# A nanobody against an FP protein N-terminal domain

This site mixes aromatic side chains and exposed strand backbone with many arginines and lysines. A binder has to cover the rings and satisfy the polar groups it buries, all amid positive charge. The target is an FP protein N-terminal domain-containing protein from Obtectomera, possibly a single domain of it.

Target sequence: MALKDLRKVVTAVALELNVDQSDIQSIQRLPGTKTGTIQIGMKNTLARKQWIDASREKKITAGVLLPDIPREVAENRIYVREALTKYTKTLLYNAKAQLNKLFGYIWCRDGKVCVRRESNSKIYYIRSLNDIDQLLKTT

Starting nanobody: QVQLVESGGGLVRTGGSLRLSCAASGSSGDFLYFKWYRQAPGLQREWIATIDEDGGTYYASSVEGRFTGSRENEETVYLYLNNLEPEDTAVYYCEVFSYSTEEAYWGQGTQVTVSS

Predicted structure:
């Protein structure tokens, strides 16, 4: 896929989310793991947060972005999620491996690993492996 | 608002199999992971399986080896129940965690009954 085609998709997403695309620094397709994954580099964390927050409020389908797409795939959902650093991915993996039976919900938001015991309960933030160890001791 | 619909329950004989489905929908629609629970009459709800955002699966020891979870897409998961025994009789519930709302949502449940 040419870079020009990636830009068209990213522009369509920006328009649908009503976010400013002037802060985009780079656009590239990620090889290997998922068909269709596009990485967008933002100039700053505020721009990244604006895109992520907008995506939380709006459902995006392939048909909305690309009107000429076949109907059988037009309902496919398009997701905008933050890319995690290697360190944060490692924390997330360890939190899931060690806390999964004690904490029902484990996810990332705004570069932070979040855990919650059950619905509507207190959110704990995991900033290091030591935080995981501390939560295990208090349980 | 997020809605969950479980289906696929029913009556089967000991040793039989069923496939349960859970379909999530809603305005936010960004679902991270699904969980399966069950509740037999007079007992507390029991966690039995988790299917995470990457399709990874985790099981309670009571069902490991007999039940298999899978994820069809971001909004739909299955739970394959194999080698069923009468003690597997319960209402089976699905729960989804939404990235968008950071909350969990439950379905109405589907009845599984295993006869001898």
């Amino acid at each position: 896929m040419a870079l020009k085609d990636l830009r068209k998709v990213v522009t369509a997403v920006a328009l649908e989310l009503n976010v400013d695309q002037s802060d985009i620094q780079s656009i590239q397709r990620l090889p290997g793991t998922k068909t269709g994954t596009i990485q967008i580099g933002m100039k700053n964390t505020l721009a990244r947060k604006q895109w992520i927050d907008a995506s939380r409020e709006k459902k995006i389908t392939a048909g909305v972005l690309l009107p000429d797409i076949p109907r059988e795939v037009a309902e496919n959902r398009i997701y905008v999620r933050e890319a995690l650093t290697k360190y944060t991915k490692t924390l997330l993996y360890n939190a899931k491996a060690q806390l999964n039976k004690l904490f029902g919900y484990i996810w990332c938001r705004d570069g932070k690993v979040c855990v919650r015991r059950e619905s509507n309960s207190k959110i704990y933030y995991i900033r290091s492996l030591n935080d995981i160890d501390q939560l295990l001791k208090t349980t | 608002q997020v809605q969950l619909v479980e289906s696929g329950g029913g009556l089967v004989r000991t040793g039989g199999s069923l496939r349960l489905s859970c379909a999530a929908s809603g305005s936010s629609g960004d679902f991270l992971y699904f969980k399966w629970y069950r509740q037999a009459p007079g007992l507390q709800r029991e966690w039995i399986a988790t299917i995470d955002e990457d399709g990874g699966t985790y099981y309670a020891s009571s069902v490991e080896g007999r039940f298999t979870g899978s994820r069809e897409n971001e909004e739909t998961v299955y739970l394959y129940l194999n080698n069923l025994e009468p003690e597997d009789t319960a209402v089976y519930y699905c729960e989804v965690f939404s990235y968008s709302t950071e909350e969990a949502y439950w379905g109405q449940g589907t009845q599984v009954t295993v006869s001898s």

The structures are modeled rather than measured, so every effect on binding is a prediction. Numbering runs sequentially along each chain and follows no antibody scheme.

At the start, binder Leu32, Tyr33 and Phe97 lie against the target strand carrying Tyr105 and Trp107. Binder Asp30, Glu53 and Glu102 pair with target Arg81, Lys96 and Arg109, respectively. Each design mutates the incumbent, the best binder so far, and is compared with it.

## CDR1 and the CDR3 tip

Were the binder to take on Y33N, the predicted result would be essentially no change in binding. Binder Tyr33 rests on target Tyr105 and hydrogen-bonds to the Gly104 and Ile106 backbone, whereas asparagine makes no lasting contact. The contacts do not explain this tolerance. The start remains the incumbent.

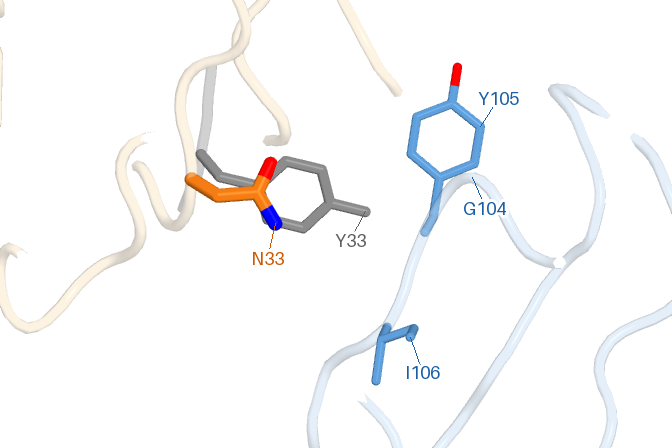
Y33N, with the old side chain gray, the new one orange, and target Gly104, Tyr105 and Ile106 blue. In every panel, a dashed line is a polar contact in that particular model; some don't hold up in repeat predictions, and the text doesn't count them.

The binder with S100R/E102T is a weaker predicted hit than the incumbent. Binder Ser100 originally contacts target Arg56, while binder Glu102 engages target Trp107, Arg109 and Arg116. The mutant cannot be placed reliably. Adding a cation and removing an anion among arginines may be unfavorable.

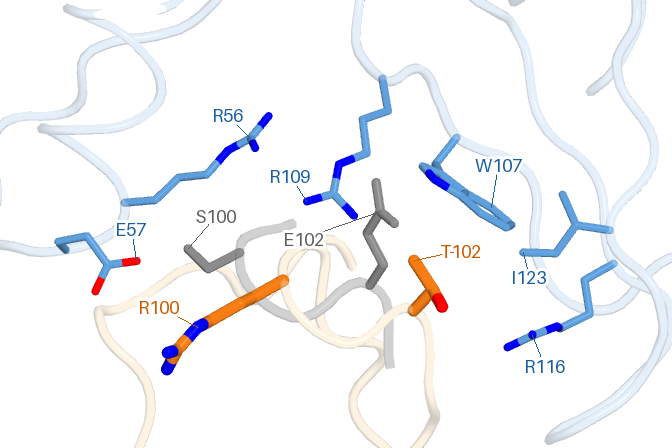
S100R/E102T beside target Arg56, Trp107, Arg109 and Arg116.

With S28N in place, the binder is expected to bind about the same. Binder Ser28 only grazes the target; asparagine hydrogen-bonds to the backbone of target Ser55 and Arg56, and its own backbone bonds to target Arg77. Binder Glu74 meanwhile loses its salt bridge to target Lys34. The mutation is not kept.

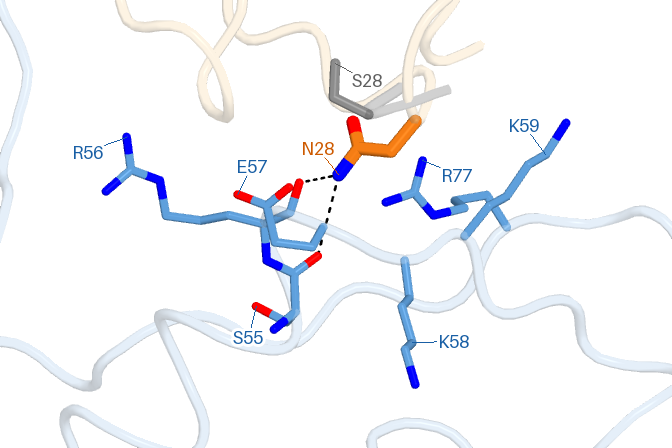
S28N near target Ser55, Arg56 and Arg77.

Y99W appears inconsequential for predicted binding. Binder Tyr99 contacts target Arg109, while tryptophan settles against target Ile52, Arg56 and Arg81. Elsewhere the binder gains contact with target Asn100 and loses some with Tyr105, suggesting an even trade. The incumbent stays.

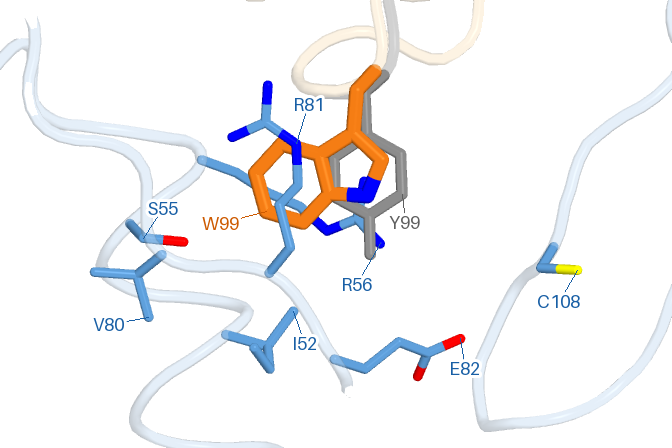
Y99W among target Ile52, Arg56 and Arg81.

Following S27I/Y33N, the modeled complex is about equally stable. Binder position 27 only brushes the target with either side chain, and Asn33 again disengages. Binder Phe31 and Tyr99 gain packing, perhaps offsetting contacts lost by Gly29 and Asp30. Neither mutation carries forward.

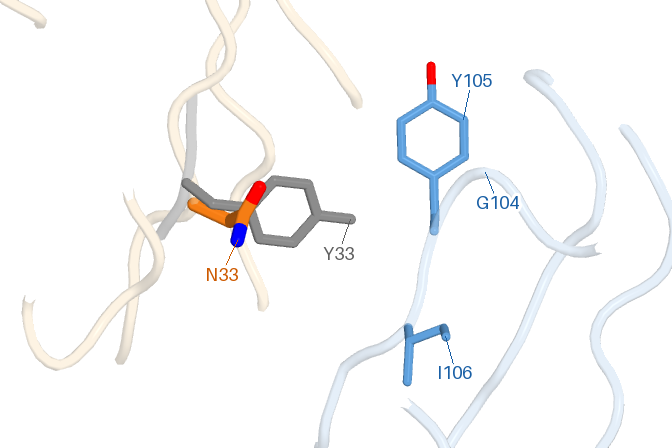
Y33N, from S27I/Y33N, beside target Gly104, Tyr105 and Ile106.

Were the binder to take on S100D/E102R, the result would be a large predicted loss of binding. No dependable pose replaces the old contacts with target Arg56, Trp107, Arg109 and Arg116. Binder Arg102 may repel target Arg109, although the aspartate could share responsibility.

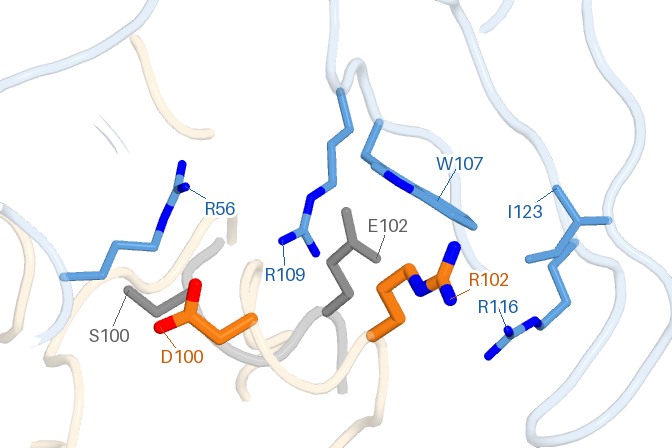
S100D/E102R with target Arg56, Trp107, Arg109 and Arg116.

## CDR3 over the aromatic strand

The binder with F97I/E102L is a weaker computed hit than the incumbent. Binder Phe97 spans target Tyr105 and Trp107, but isoleucine reaches only Tyr105. Binder Leu102 still touches target Trp107, without glutamate's hydrogen bond to it or salt bridge to Arg109. The pose shifts, and new salt bridges from binder Asp30 apparently do not compensate.

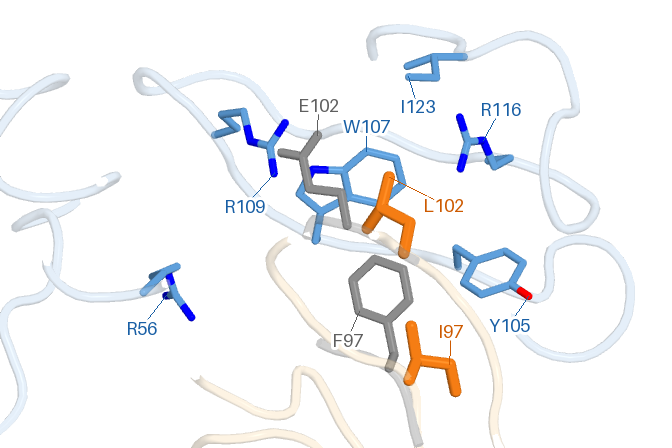
F97I/E102L against target Tyr105, Trp107 and Arg109.

With F31T/F97L in place, the binder is predicted to bind worse. Binder Phe31 only skims target Arg81, whereas binder Phe97 covers the strand's aromatic rings. Losing the latter is a plausible cause, but the mutant's placement is uncertain and neither mutation is isolated.

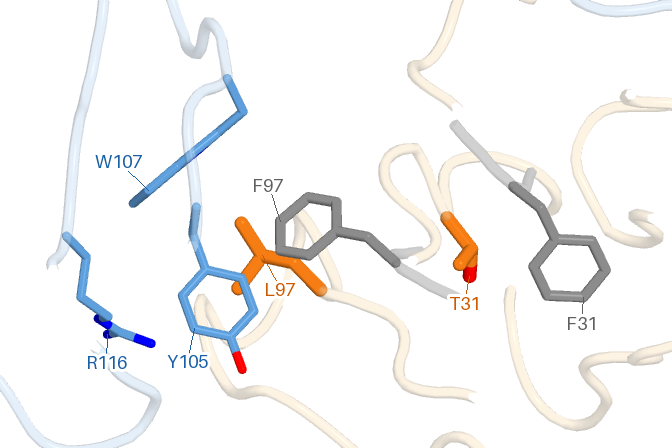
F31T/F97L with target Tyr105, Trp107 and Arg116.

F97L/S100T appears detrimental to modeled binding. It removes the same ring and adds a branched side chain where binder Ser100 meets target Arg56. Again no reliable pose emerges. The recurrence of F97L casts suspicion on leucine without proving the case.

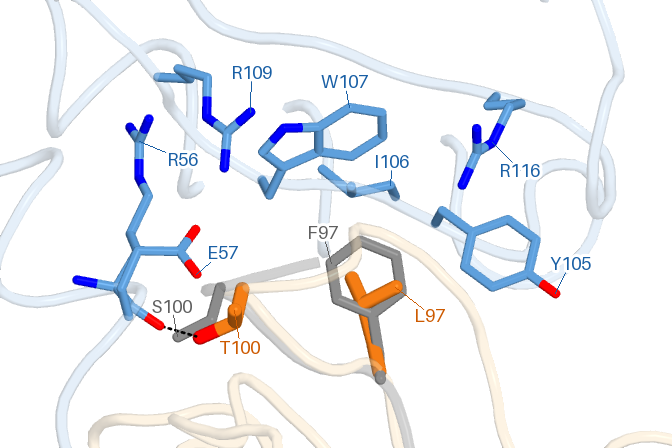
F97L/S100T near target Arg56, Tyr105 and Trp107.

Following E102D, the complex is predicted to be less stable. Binder Glu102 hydrogen-bonds to target Trp107 while pairing with Arg109, and the aspartate variant has no trustworthy pose. The charge is unchanged and the side chain is one methylene shorter, so reach probably matters. The start is still the incumbent.

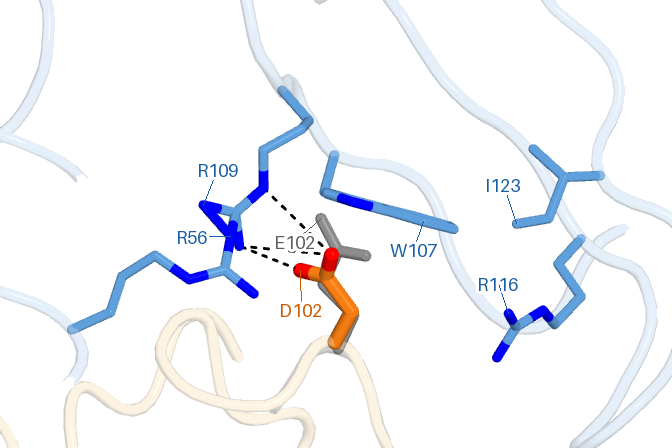
E102D beside target Trp107, Arg109 and Arg116.

## The charged rim

Were the binder to take on E53G/S100A, the predicted result would be an improvement in binding. Binder Gly53 gives up glutamate's salt bridge to target Lys96, and binder Asp54 takes it over. Binder Ala100 stays against target Arg56 without the former backbone hydrogen bond, and binder Glu75 gains a salt bridge to target Lys59. Glycine may let CDR2 adjust, but neither mutation can be credited alone. This design becomes the incumbent.

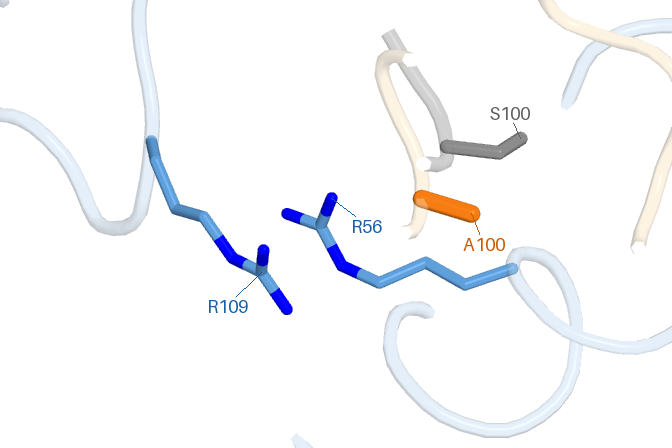
S100A, from E53G/S100A, near target Arg56 and Arg109.

The binder with D30I is a stronger predicted hit than the incumbent. Binder Asp30 lies on target Tyr79 and pairs with Arg81; isoleucine retains only the tyrosine contact. A nonpolar side chain may suit that ring better, since a carboxylate is costly to strip of water even when it forms a salt bridge. D30I is kept.

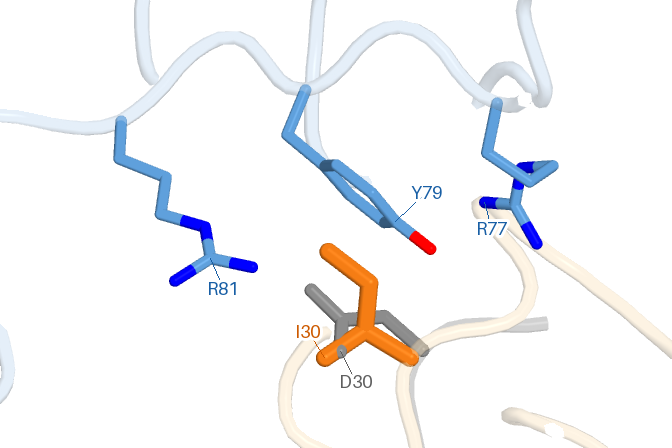
D30I with target Arg77, Tyr79 and Arg81.

With S27R/A104I in place, the binder is expected to bind better. In the incumbent, Ser27 and Ala104 hardly reach the target. Binder Arg27 now forms a salt bridge with target Glu57, and binder Ile104 fits against target Tyr105 and Ser119. Either or both may supply the gain, and both carry forward.

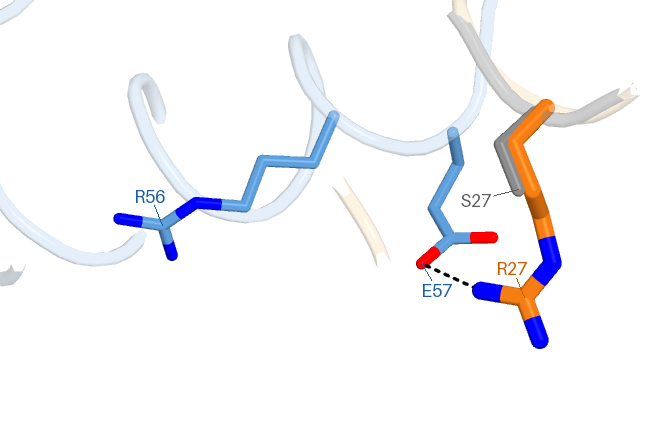
S27R, from S27R/A104I, beside target Arg56 and Glu57.

## The aromatic contacts and their neighbors

Y33D/Y99W appears strongly detrimental to predicted binding. Binder Asp33 loses tyrosine's contacts with target Tyr105 and the Ile106 backbone. Binder Trp99 keeps contact with target Arg56 and adds Ile52. Y33N and Y99W are each neutral in the starting background, so placing a charge beside the strand is a likelier cause than losing the ring, though the changed background may also matter.

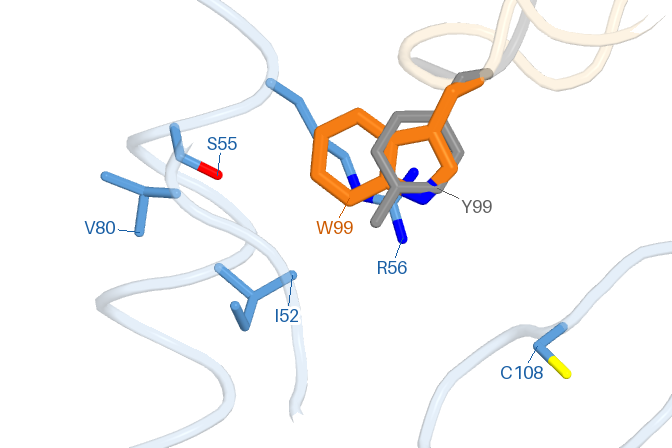
Y99W, from Y33D/Y99W, near target Ile52, Ser55 and Arg56.

Following D54R/F97H, the computed complex is less stable. Binder Arg54 puts positive charge near target Lys96, where aspartate forms a salt bridge. Binder His97 preserves phenylalanine's contacts with target Tyr105 and Trp107, using a smaller, more polar ring. Repulsion and poorer packing are both plausible. The incumbent stays.

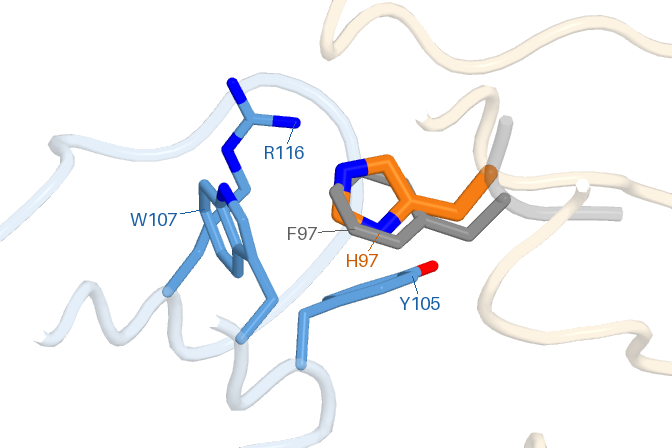
F97H, from D54R/F97H, against target Tyr105 and Trp107.

Were the binder to take on I30D, the result would be a large predicted loss of binding. Aspartate stays on target Tyr79 and restores the salt bridge to Arg81, but hydrogen bonds from binder Ser28 to target Arg56 and from binder Glu74 to target Tyr79 disappear. This reversal supports the preference for isoleucine, which is retained.

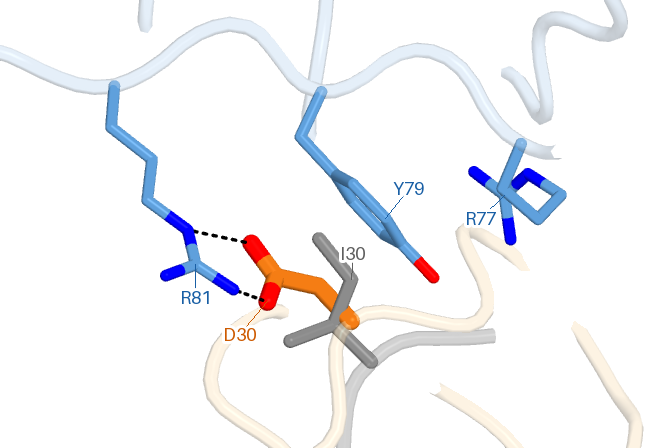
I30D beside target Arg77, Tyr79 and Arg81.

## The assembled interface

The best design is S27R/D30I/E53G/S100A/A104I. It is predicted to bind far better than the start, with moderate confidence in the modeled interface.

Final sequence: QVQLVESGGGLVRTGGSLRLSCAASGRSGIFLYFKWYRQAPGLQREWIATIDGDGGTYYASSVEGRFTGSRENEETVYLYLNNLEPEDTAVYYCEVFSYATEEIYWGQGTQVTVSS

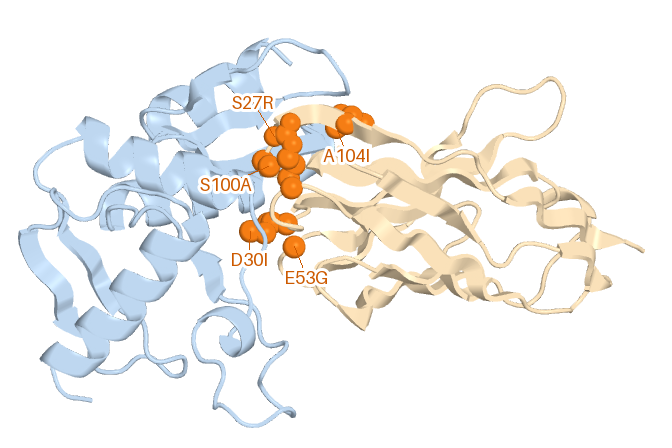
The final complex, with the target pale blue, the binder pale orange and the side chains that differ from the start as orange spheres.

The predictions favor a binder that covers target Tyr105 and Trp107 with nonpolar side chains, here Leu32, Phe97 and Ile104. They also favor glutamate at binder position 102, long enough to engage both target Trp107 and Arg109. Every design replacing binder Phe97 or Glu102 fares worse, although only Glu102 is tested alone.

Around that core, the clearest preference is for isoleucine over aspartate at binder position 30, against target Tyr79. Paired mutations give more tentative support to a small alanine at binder position 100, to Gly53 beside an Asp54 that meets target Lys96, and to binder Arg27 opposite target Glu57.

The predictions argue against shortening or neutralizing binder Glu102 and, less directly, against arginine at 54 or 102, aspartate at 33 and larger side chains at 100. Charge is best matched locally: even on this basic surface, an extra salt bridge need not improve predicted binding.